This site on an ArsR family transcriptional regulator from Candidatus Kryptonia poses a problem of mixed chemistry. Hydrophobic side chains lie among lysines, glutamates and asparagines, and flexible ends expose backbone groups, so a binder has to cover greasy surface while leaving polar atoms with partners.

Target sequence: MPKLKVSKVAKALSDETRCKIFELIARSKEISCKEITEKIGLRQPTISHHLKTLQESGLVNVRKEGQFHYFSVNKEVVENFANYLLKFTN

Starting nanobody (VHH): QVQLVESGGGLVQAGGSLRLSCGASGTDISGMIMGWYRQASGKQRELVASITSRGRTRYADSVKGRFTISRDNAKNTVYLQMNSLKPEDTAVYYCKAFDVEDGEFVSYWGQGTQVTVSS

Folding the sequences together gives this model.
């Protein structure tokens, strides 16, 4: 697997809407693109773009079931990023 | 090259104690974040405890007050003291070393050691 850059993870969370989408996914065990669109209230192409950015950062995983895509948090990436930041505190 | 070797696992009665050790070679762990993870049969691997290079610790809620992570950088070793063991603690326990190199996440994993807690 390609190694994940810290900066790419940080950049994925730099957008206020993308943070809301990430938080919604994190509160849900698993959630579809349709459900995200309904709850956030933006157009689906906009939601899909944000989801692609989150997926490419490694922060979320996608599970495909037929034509449906389900998103969940990648706990290892979140833990790695949190641990990186904590490295610089006491 | 880099190797993490866990030891100290085994079979223990409920209420008992075990101390796990993780010896590292091929790298100096003093600047790294060290952690213990566990994976019970049929479940996802979960964080048990972690310790930063400066000694800050974190614990899963399920083990708080019973488990203690520590590090001895001079011996290049990390420990997990497990007290008041419960059958639910039965799992393979893995040592993880984590750092960031050239802006990229780097993780090293041990092979794991089995802990079995009988009632």
């Amino acid at each position: 697997m390609p190694k994940l850059k810290v900066s790419k993870v940080a950049k994925a969370l730099s957008d206020e809407t993308r943070c809301k989408i990430f938080e919604l996914i994190a509160r849900s065990k698993e959630i579809s693109c349709k459900e995200i669109t309904e709850k956030i209230g933006l157009r689906q192409p906009t939601i899909s773009h944000h989801l692609k950015t989150l997926q490419e950062s490694g922060l979320v995983n996608v599970r495909k079931e037929g034509q449906f895509h389900y998103f969940s948090v990648n706990k290892e990436v979140v833990e790695n990023f949190a641990n990186y930041l904590l490295k610089f505190t006491n | 090259q880099v190797q993490l070797v866990e030891s100290g696992g085994g079979l223990v009665q409920a209420g008992g104690s075990l101390r796990l050790s993780c010896g590292a070679s091929g790298t100096d762990i003093s600047g790294m974040i060290m952690g213990w993870y566990r994976q019970a049969s049929g479940k996802q691997r979960e964080l048990v405890a972690s310790i930063t290079s400066r000694g800050r610790t974190r614990y899963a809620d399920s083990v708080k007050g019973r488990f203690t992570i520590s590090r001895d950088n001079a011996k290049n070793t990390v420990y997990l003291q497990m007290n008041s063991l419960k059958p639910e603690d039965t799992a393979v326990y893995y040592c993880k070393a984590f750092d960031v190199e050239d802006g990229e996440f780097v993780s090293y994993w041990g092979q794991g050691t089995q802990v079995t807690v009988s009632s």

Numbering runs sequentially along each chain, without an antibody scheme. The site combines the target's N-terminal stretch, K3 to V9, with its C-terminal helix and tail, K75 to N90. The binder's CDR3 reaches both parts, while CDR1 and CDR2 meet the C-terminal one. Every structure and change in binding here comes from computation, not measurement.

## Mutant 1: I33V+E104Y

Our model estimates that I33V+E104Y greatly boosts binding. In CDR1, the smaller V33 lies against the target's N83 and K87, just as isoleucine does. In CDR3, Y104 gives up the glutamate's salt bridge to the target's K5 but covers L4 as well as K3 and K5. An aromatic ring plausibly suits the long aliphatic stems of these lysines, though the two substitutions are not separated. This mutant becomes the running best.

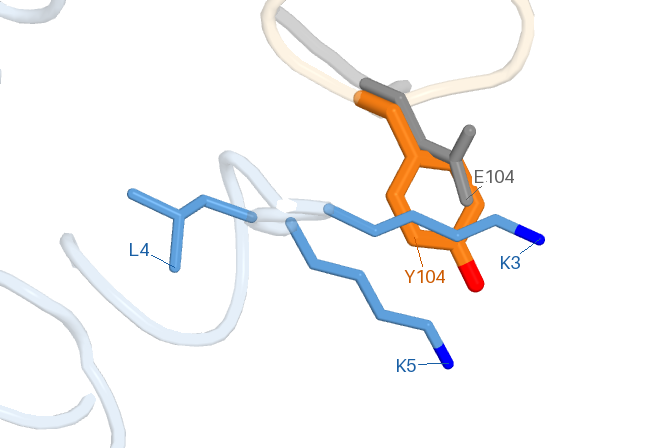
E104Y beside the target's K3, L4 and K5, with the old side chain gray, the new one orange and target residues blue. Here and below, any dashes link polar atoms that lie close in one sampled model; the text goes by what most predictions agree on, which may be fewer bonds.

## Mutant 2: R58M+Y104D

The predicted outcome of R58M+Y104D is a less stable complex. D104 forms a salt bridge with the target's K5 but loses L4. In CDR2, R58 rests on the target's L86, whereas methionine only grazes N83 and L86. Either loss of packing could be responsible, and neither substitution is kept.

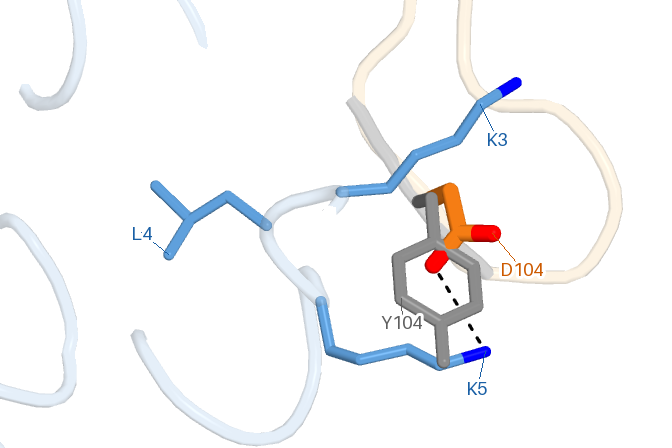
Y104D with the target's K3, L4 and K5.

## Mutant 3: D99N+Y104E

D99N+Y104E is expected to render the binder less sticky toward the target. In CDR3, neutral N99 reduces a salt bridge with the target's K87 to a hydrogen bond. E104 touches K3, L4 and K5 and pairs with the K5 charge, yet this does not make up for the combined loss of the tyrosine and aspartate. The running best stands.

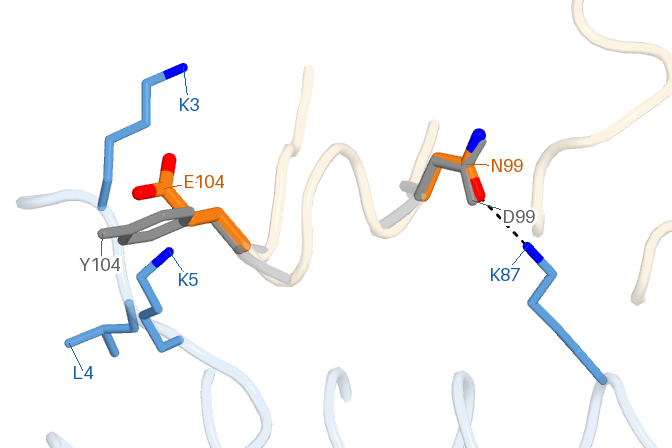
Y104E and D99N with the target's K3, L4, K5 and K87.

## Mutant 4: R56N+Y104E

When R56N+Y104E is introduced into the running best, predicted binding is weakened. In CDR2, R56 hydrogen-bonds to the backbone of the target's N90, which N56 hardly reaches here. E104 again trades L4 contact for the K5 salt bridge. Every return to an acid at 104 has fared worse, which points to a preference for tyrosine, although each comes with a second substitution. Y104 stays.

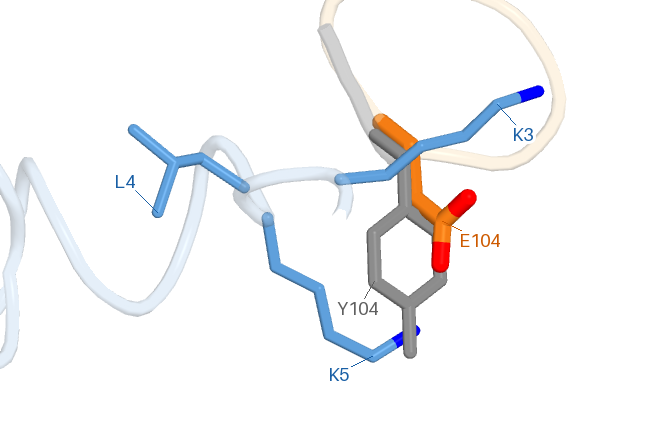
Y104E next to the target's K3, L4 and K5.

## Mutant 5: M32A

If we introduce M32A, we see essentially steady binding in the prediction. Neither methionine nor alanine at this CDR1 position keeps any lasting contact with the target, so trimming the side chain probably removes nothing the interface uses. The running best retains M32.

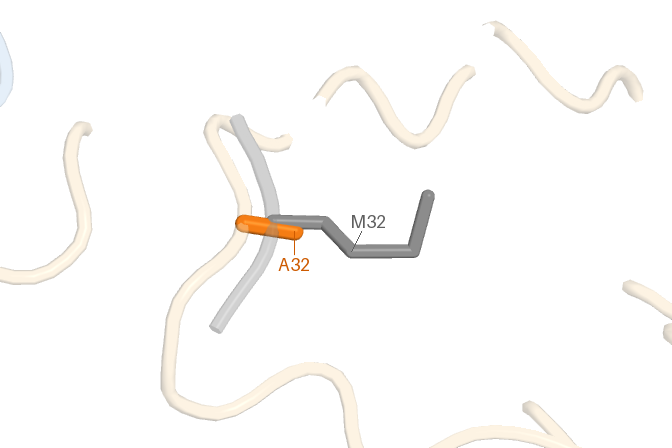
M32A, with no target residue near enough to be drawn.

## Mutant 6: R54G+F105H

Against the running best, R54G+F105H is computed to be much weaker, with no reliable placement on the target. Before substitution, R54 in CDR2 hydrogen-bonds to the backbone of the target's K87. F105 in CDR3 pairs backbones with L4 and nestles against V6, V9, N80 and F81. Polar histidine likely suits that mostly hydrophobic patch poorly, but losing the arginine may also count. Both are dropped.

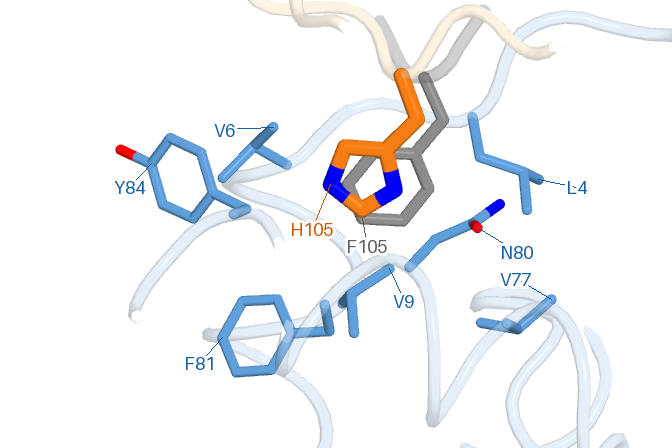
F105H among the target's L4, V6, V9, V77, N80, F81 and Y84.

## Mutant 7: K96R+D99Y

Our model estimates that K96R+D99Y sharply diminishes binding. In CDR3, R96 keeps the lysine's salt bridge with the target's E76 but not its hydrogen bond to N80. Y99 forfeits the K87 salt bridge and only brushes N80. The binder shifts, gaining contacts with E76, N83 and K5 while its G31 and V33 let go of K87. The hold on K87 may matter more than these replacements, and the mutant is set aside.

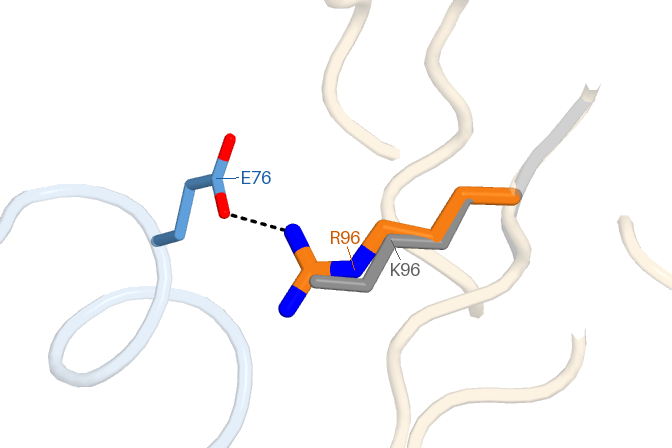
K96R near the target's E76, with the old binder laid onto the new pose.

## Mutant 8: F98L+G103I

F98L+G103I is predicted to destabilize the complex severely, leaving no dependable structure to inspect. In the running best, F98 in CDR3 spans the target's N80, N83 and Y84, and G103 pairs backbones with V6. Leucine lacks the flat ring, and β-branched isoleucine restricts a backbone that glycine leaves free. Either could upset the loop, and neither is carried forward.

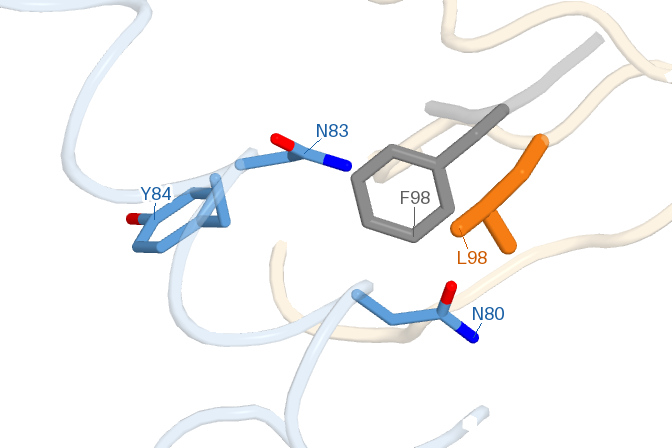
F98L with the target's N80, N83 and Y84.

## Mutant 9: G103L

By prediction, G103L renders the binder far less sticky. Locally it looks attractive: leucine packs against the target's L4, V6 and Y84, and backbone bonding extends to K5. The binder's V100 also gains N83 and K87. However, F98 loses Y84, and G31 and V33 lose K87. A bulky side chain here seems to disturb the way neighboring residues sit on the helix, so glycine stays.

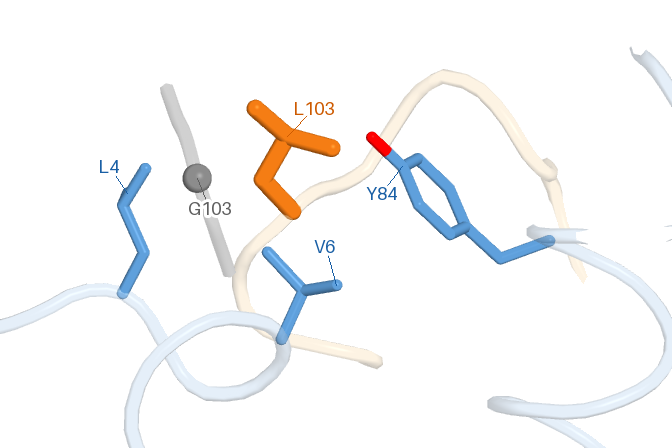
G103L beside the target's L4, V6 and Y84.

## Mutant 10: S107K

When S107K is introduced, modelled binding is left essentially unchanged. This CDR3 serine just skims the target's E76 and N80, and lysine finds no stable partner despite the nearby acid. The binder shifts, with G31 and V33 leaving K87 for residues earlier in the helix and K96 losing its bond to N80. The exchanges apparently balance, and S107 is retained.

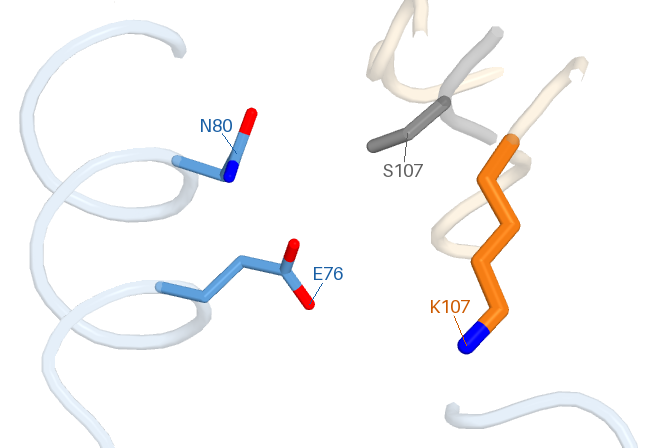
S107K near the target's E76 and N80.

## Mutant 11: G103Y+F105T

If we introduce G103Y+F105T, we expect much looser binding. No trustworthy bound arrangement emerges for this mutant. Both original residues pair with the target's N-terminal backbone, at V6 and L4 respectively. Tyrosine adds bulk where leucine already fares badly, and threonine is probably too small and polar to replace the ring against V6, V9 and F81. The running best is unchanged.

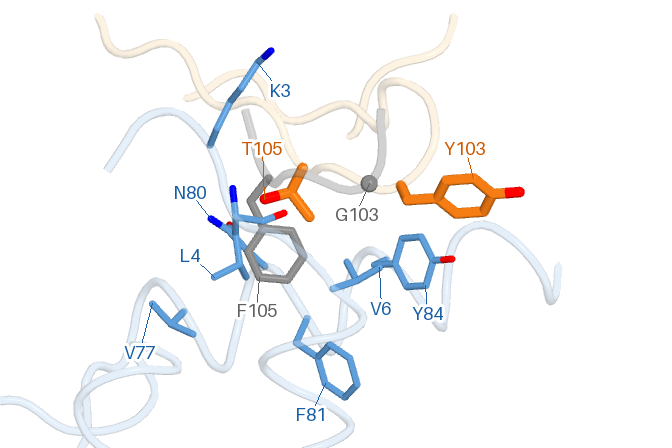
F105T and G103Y with the target's K3, L4, V6, V77, N80, F81 and Y84.

## Mutant 12: F105K

F105K comes out far weaker than the running best in the prediction. Again the binder has no well-defined position, and this time a single substitution is responsible. Lysine would put a charge against the target's V6, V9 and F81. Together with the histidine and threonine mutants, this suggests that position 105 needs a large nonpolar side chain. F105 stays.

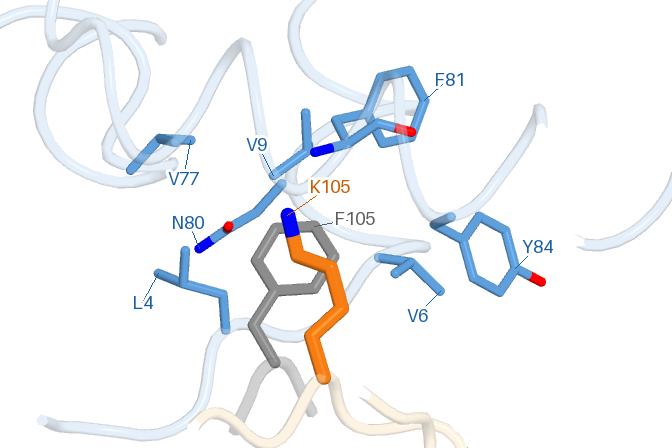
F105K among the target's L4, V6, V9, V77, N80, F81 and Y84.

## Mutant 13: T52F

Our model estimates that T52F boosts binding. In CDR2, threonine makes no consistent contact, whereas phenylalanine reaches the target's N83, L86 and K87. The ring probably helps by covering the leucine and the lysine's stem on a single helix face. The binder's V33 cedes N83, while S107 and W109 gain hydrogen bonds to the target's N80 and E76, respectively. This mutant becomes the running best.

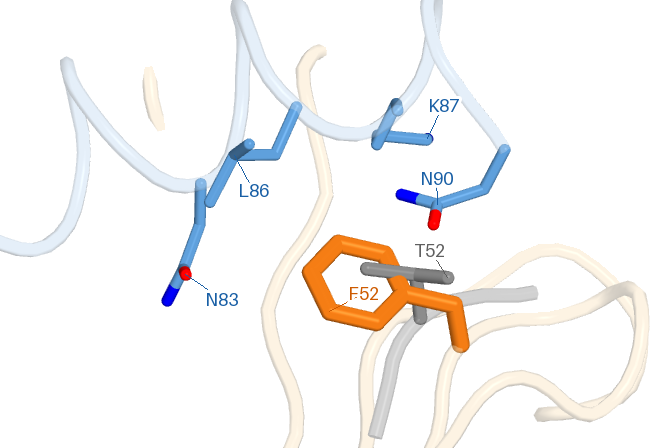
T52F with the target's N83, L86, K87 and N90.

## Mutant 14: K96R+F98H

The computed outcome of K96R+F98H is a destabilized complex. R96 exchanges a hydrogen bond to the target's N80 for a salt bridge with E76. H98 hydrogen-bonds to E76 and N80 but abandons N83 and Y84. The binder slides, and G31, V33 and F52 all lose K87. The new polar contacts seem a poor trade for that packing, so the pair is not kept.

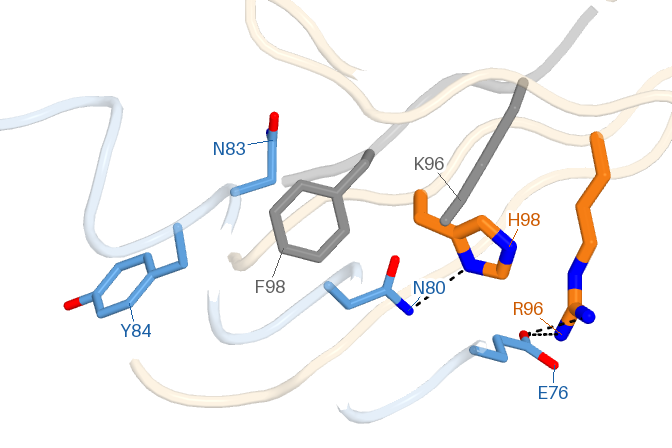
F98H and K96R with the target's E76, N80, N83 and Y84.

## Mutant 15: R56F+F98E

R56F+F98E is modelled as making the binder less sticky. F56 gives up the arginine's contact with the target's N90 and scarcely meets L86. E98 loses the ring's packing on the helix and sits near the target's E76, where like charges should repel. The binder moves, V33 and F52 leave K87, and K96 releases N80. Neither substitution is adopted.

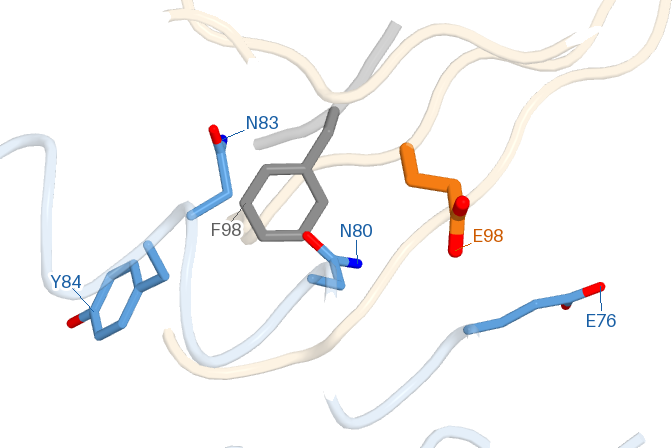
F98E near the target's E76, N80, N83 and Y84.

## Mutant 16: V100T

With V100T introduced into the running best, predicted binding is about the same. Threonine is close to valine in shape, and at this CDR3 position it keeps the target's Y84 but loses V6. Elsewhere, the binder's framework Y37 gains a hydrogen bond to E79, and V33 loses K87. Some polarity appears tolerable here, but V100 remains.

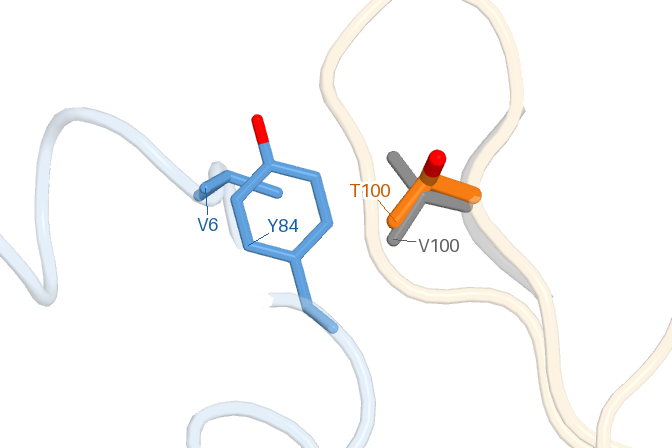
V100T beside the target's V6 and Y84.

## Mutant 17: R54K+F98V

If we introduce R54K+F98V, the calculation gives looser binding. R54 lies against the target's N90 and bonds to its backbone, while K54 bonds to the T89 backbone instead. V98 touches N80 but falls short of N83 and Y84. Once more the binder shifts, taking G31, V33 and F52 off K87. That recurring movement suggests F98 helps set the binder's position along the helix, though it is never changed alone. The running best stands.

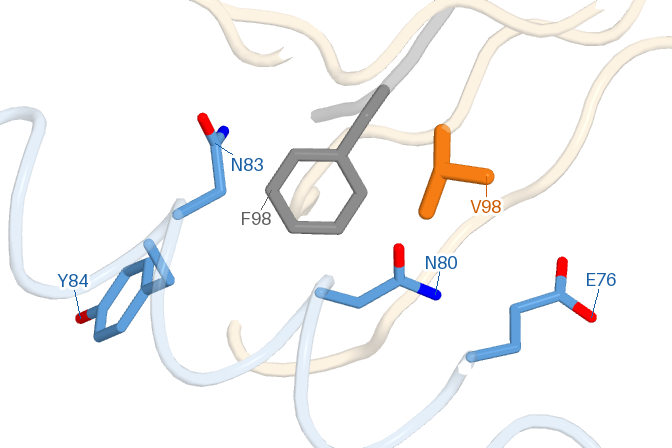
F98V with the target's E76, N80, N83 and Y84.

## Mutant 18: K96P+D99E

Compared with the running best, K96P+D99E is predicted to be much weaker, and its position on the target is uncertain. Proline cannot supply the lysine's hydrogen bond to the target's N80 and may distort the base of CDR3. Glutamate keeps the charge that pairs with K87 but lengthens its reach. Proline is the likelier cause on chemical grounds, but the two are not separated, and both are discarded.

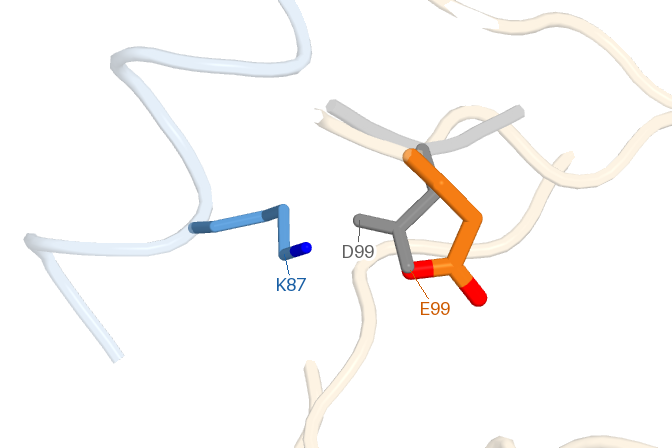
D99E next to the target's K87.

## Mutant 19: S53T+R56N

Our model estimates that S53T+R56N strengthens binding. In CDR2, T53 hydrogen-bonds to the backbone of the target's K87, where serine has no regular contact. N56 goes beyond the arginine's packing on N90 to bond with both its backbone and side chain. F52 also reaches N90, R54 bonds to the F88 backbone, and V33 regains N83. N56 barely engages in mutant 4, so its fit may depend on having F52 or T53 nearby. Both substitutions are kept.

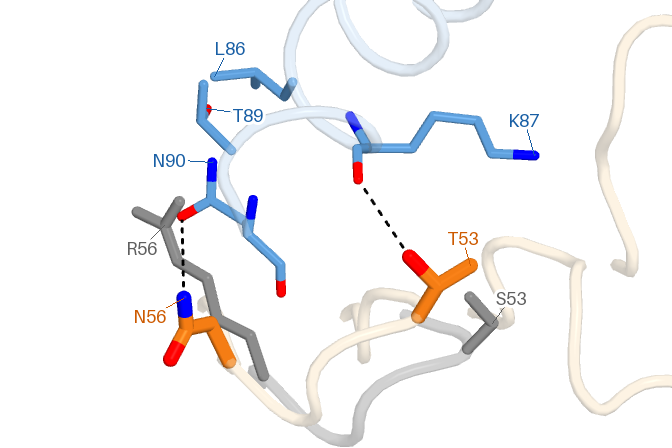
R56N and S53T with the target's L86, K87, T89 and N90.

## The resulting design

The best design overall is mutant 19, carrying I33V+T52F+S53T+R56N+E104Y relative to the start. It is predicted to bind far better than the starting nanobody, through a confidently modelled interface.

Final sequence: QVQLVESGGGLVQAGGSLRLSCGASGTDISGMVMGWYRQASGKQRELVASIFTRGNTRYADSVKGRFTISRDNAKNTVYLQMNSLKPEDTAVYYCKAFDVEDGYFVSYWGQGTQVTVSS

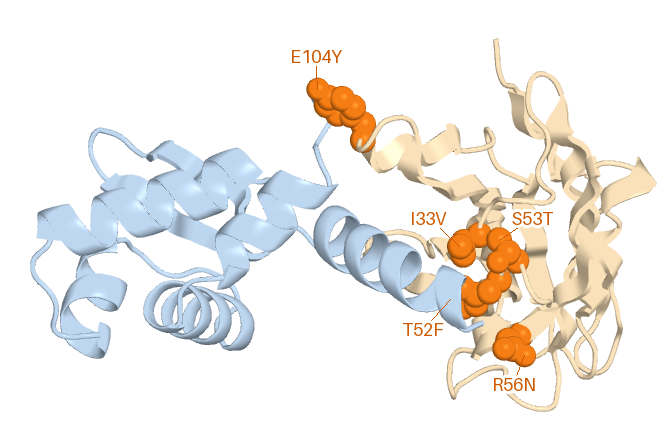
The whole final complex, with the target pale blue, the binder pale orange and side chains that differ from the start as orange spheres.

## What this target wants

At the target's N-terminal stretch, the predictions favor backbone pairing through the binder's G103 and F105, with glycine leaving room and phenylalanine filling the patch around V6, V9 and F81. Tyrosine at 104, lying across K3, L4 and K5, appears preferable to an acid.

Along the target's helix, they favor aromatic rings at binder position 52, over L86 and K87, and at 98, over N80, N83 and Y84. The better designs also retain K96 for the target's N80, D99 for K87 and R58 for L86. At the tail, they favor hydrogen-bonding side chains in CDR2, with T53, R54 and N56 together engaging the backbone from K87 to N90. Binder positions 32, 100 and 107 tolerate the substitutions tried without benefit.

The predictions argue against bulk at 103, polar or charged residues at 105, and probably any loss of the ring at 98. They also argue against giving up broad packing just to gain a salt bridge.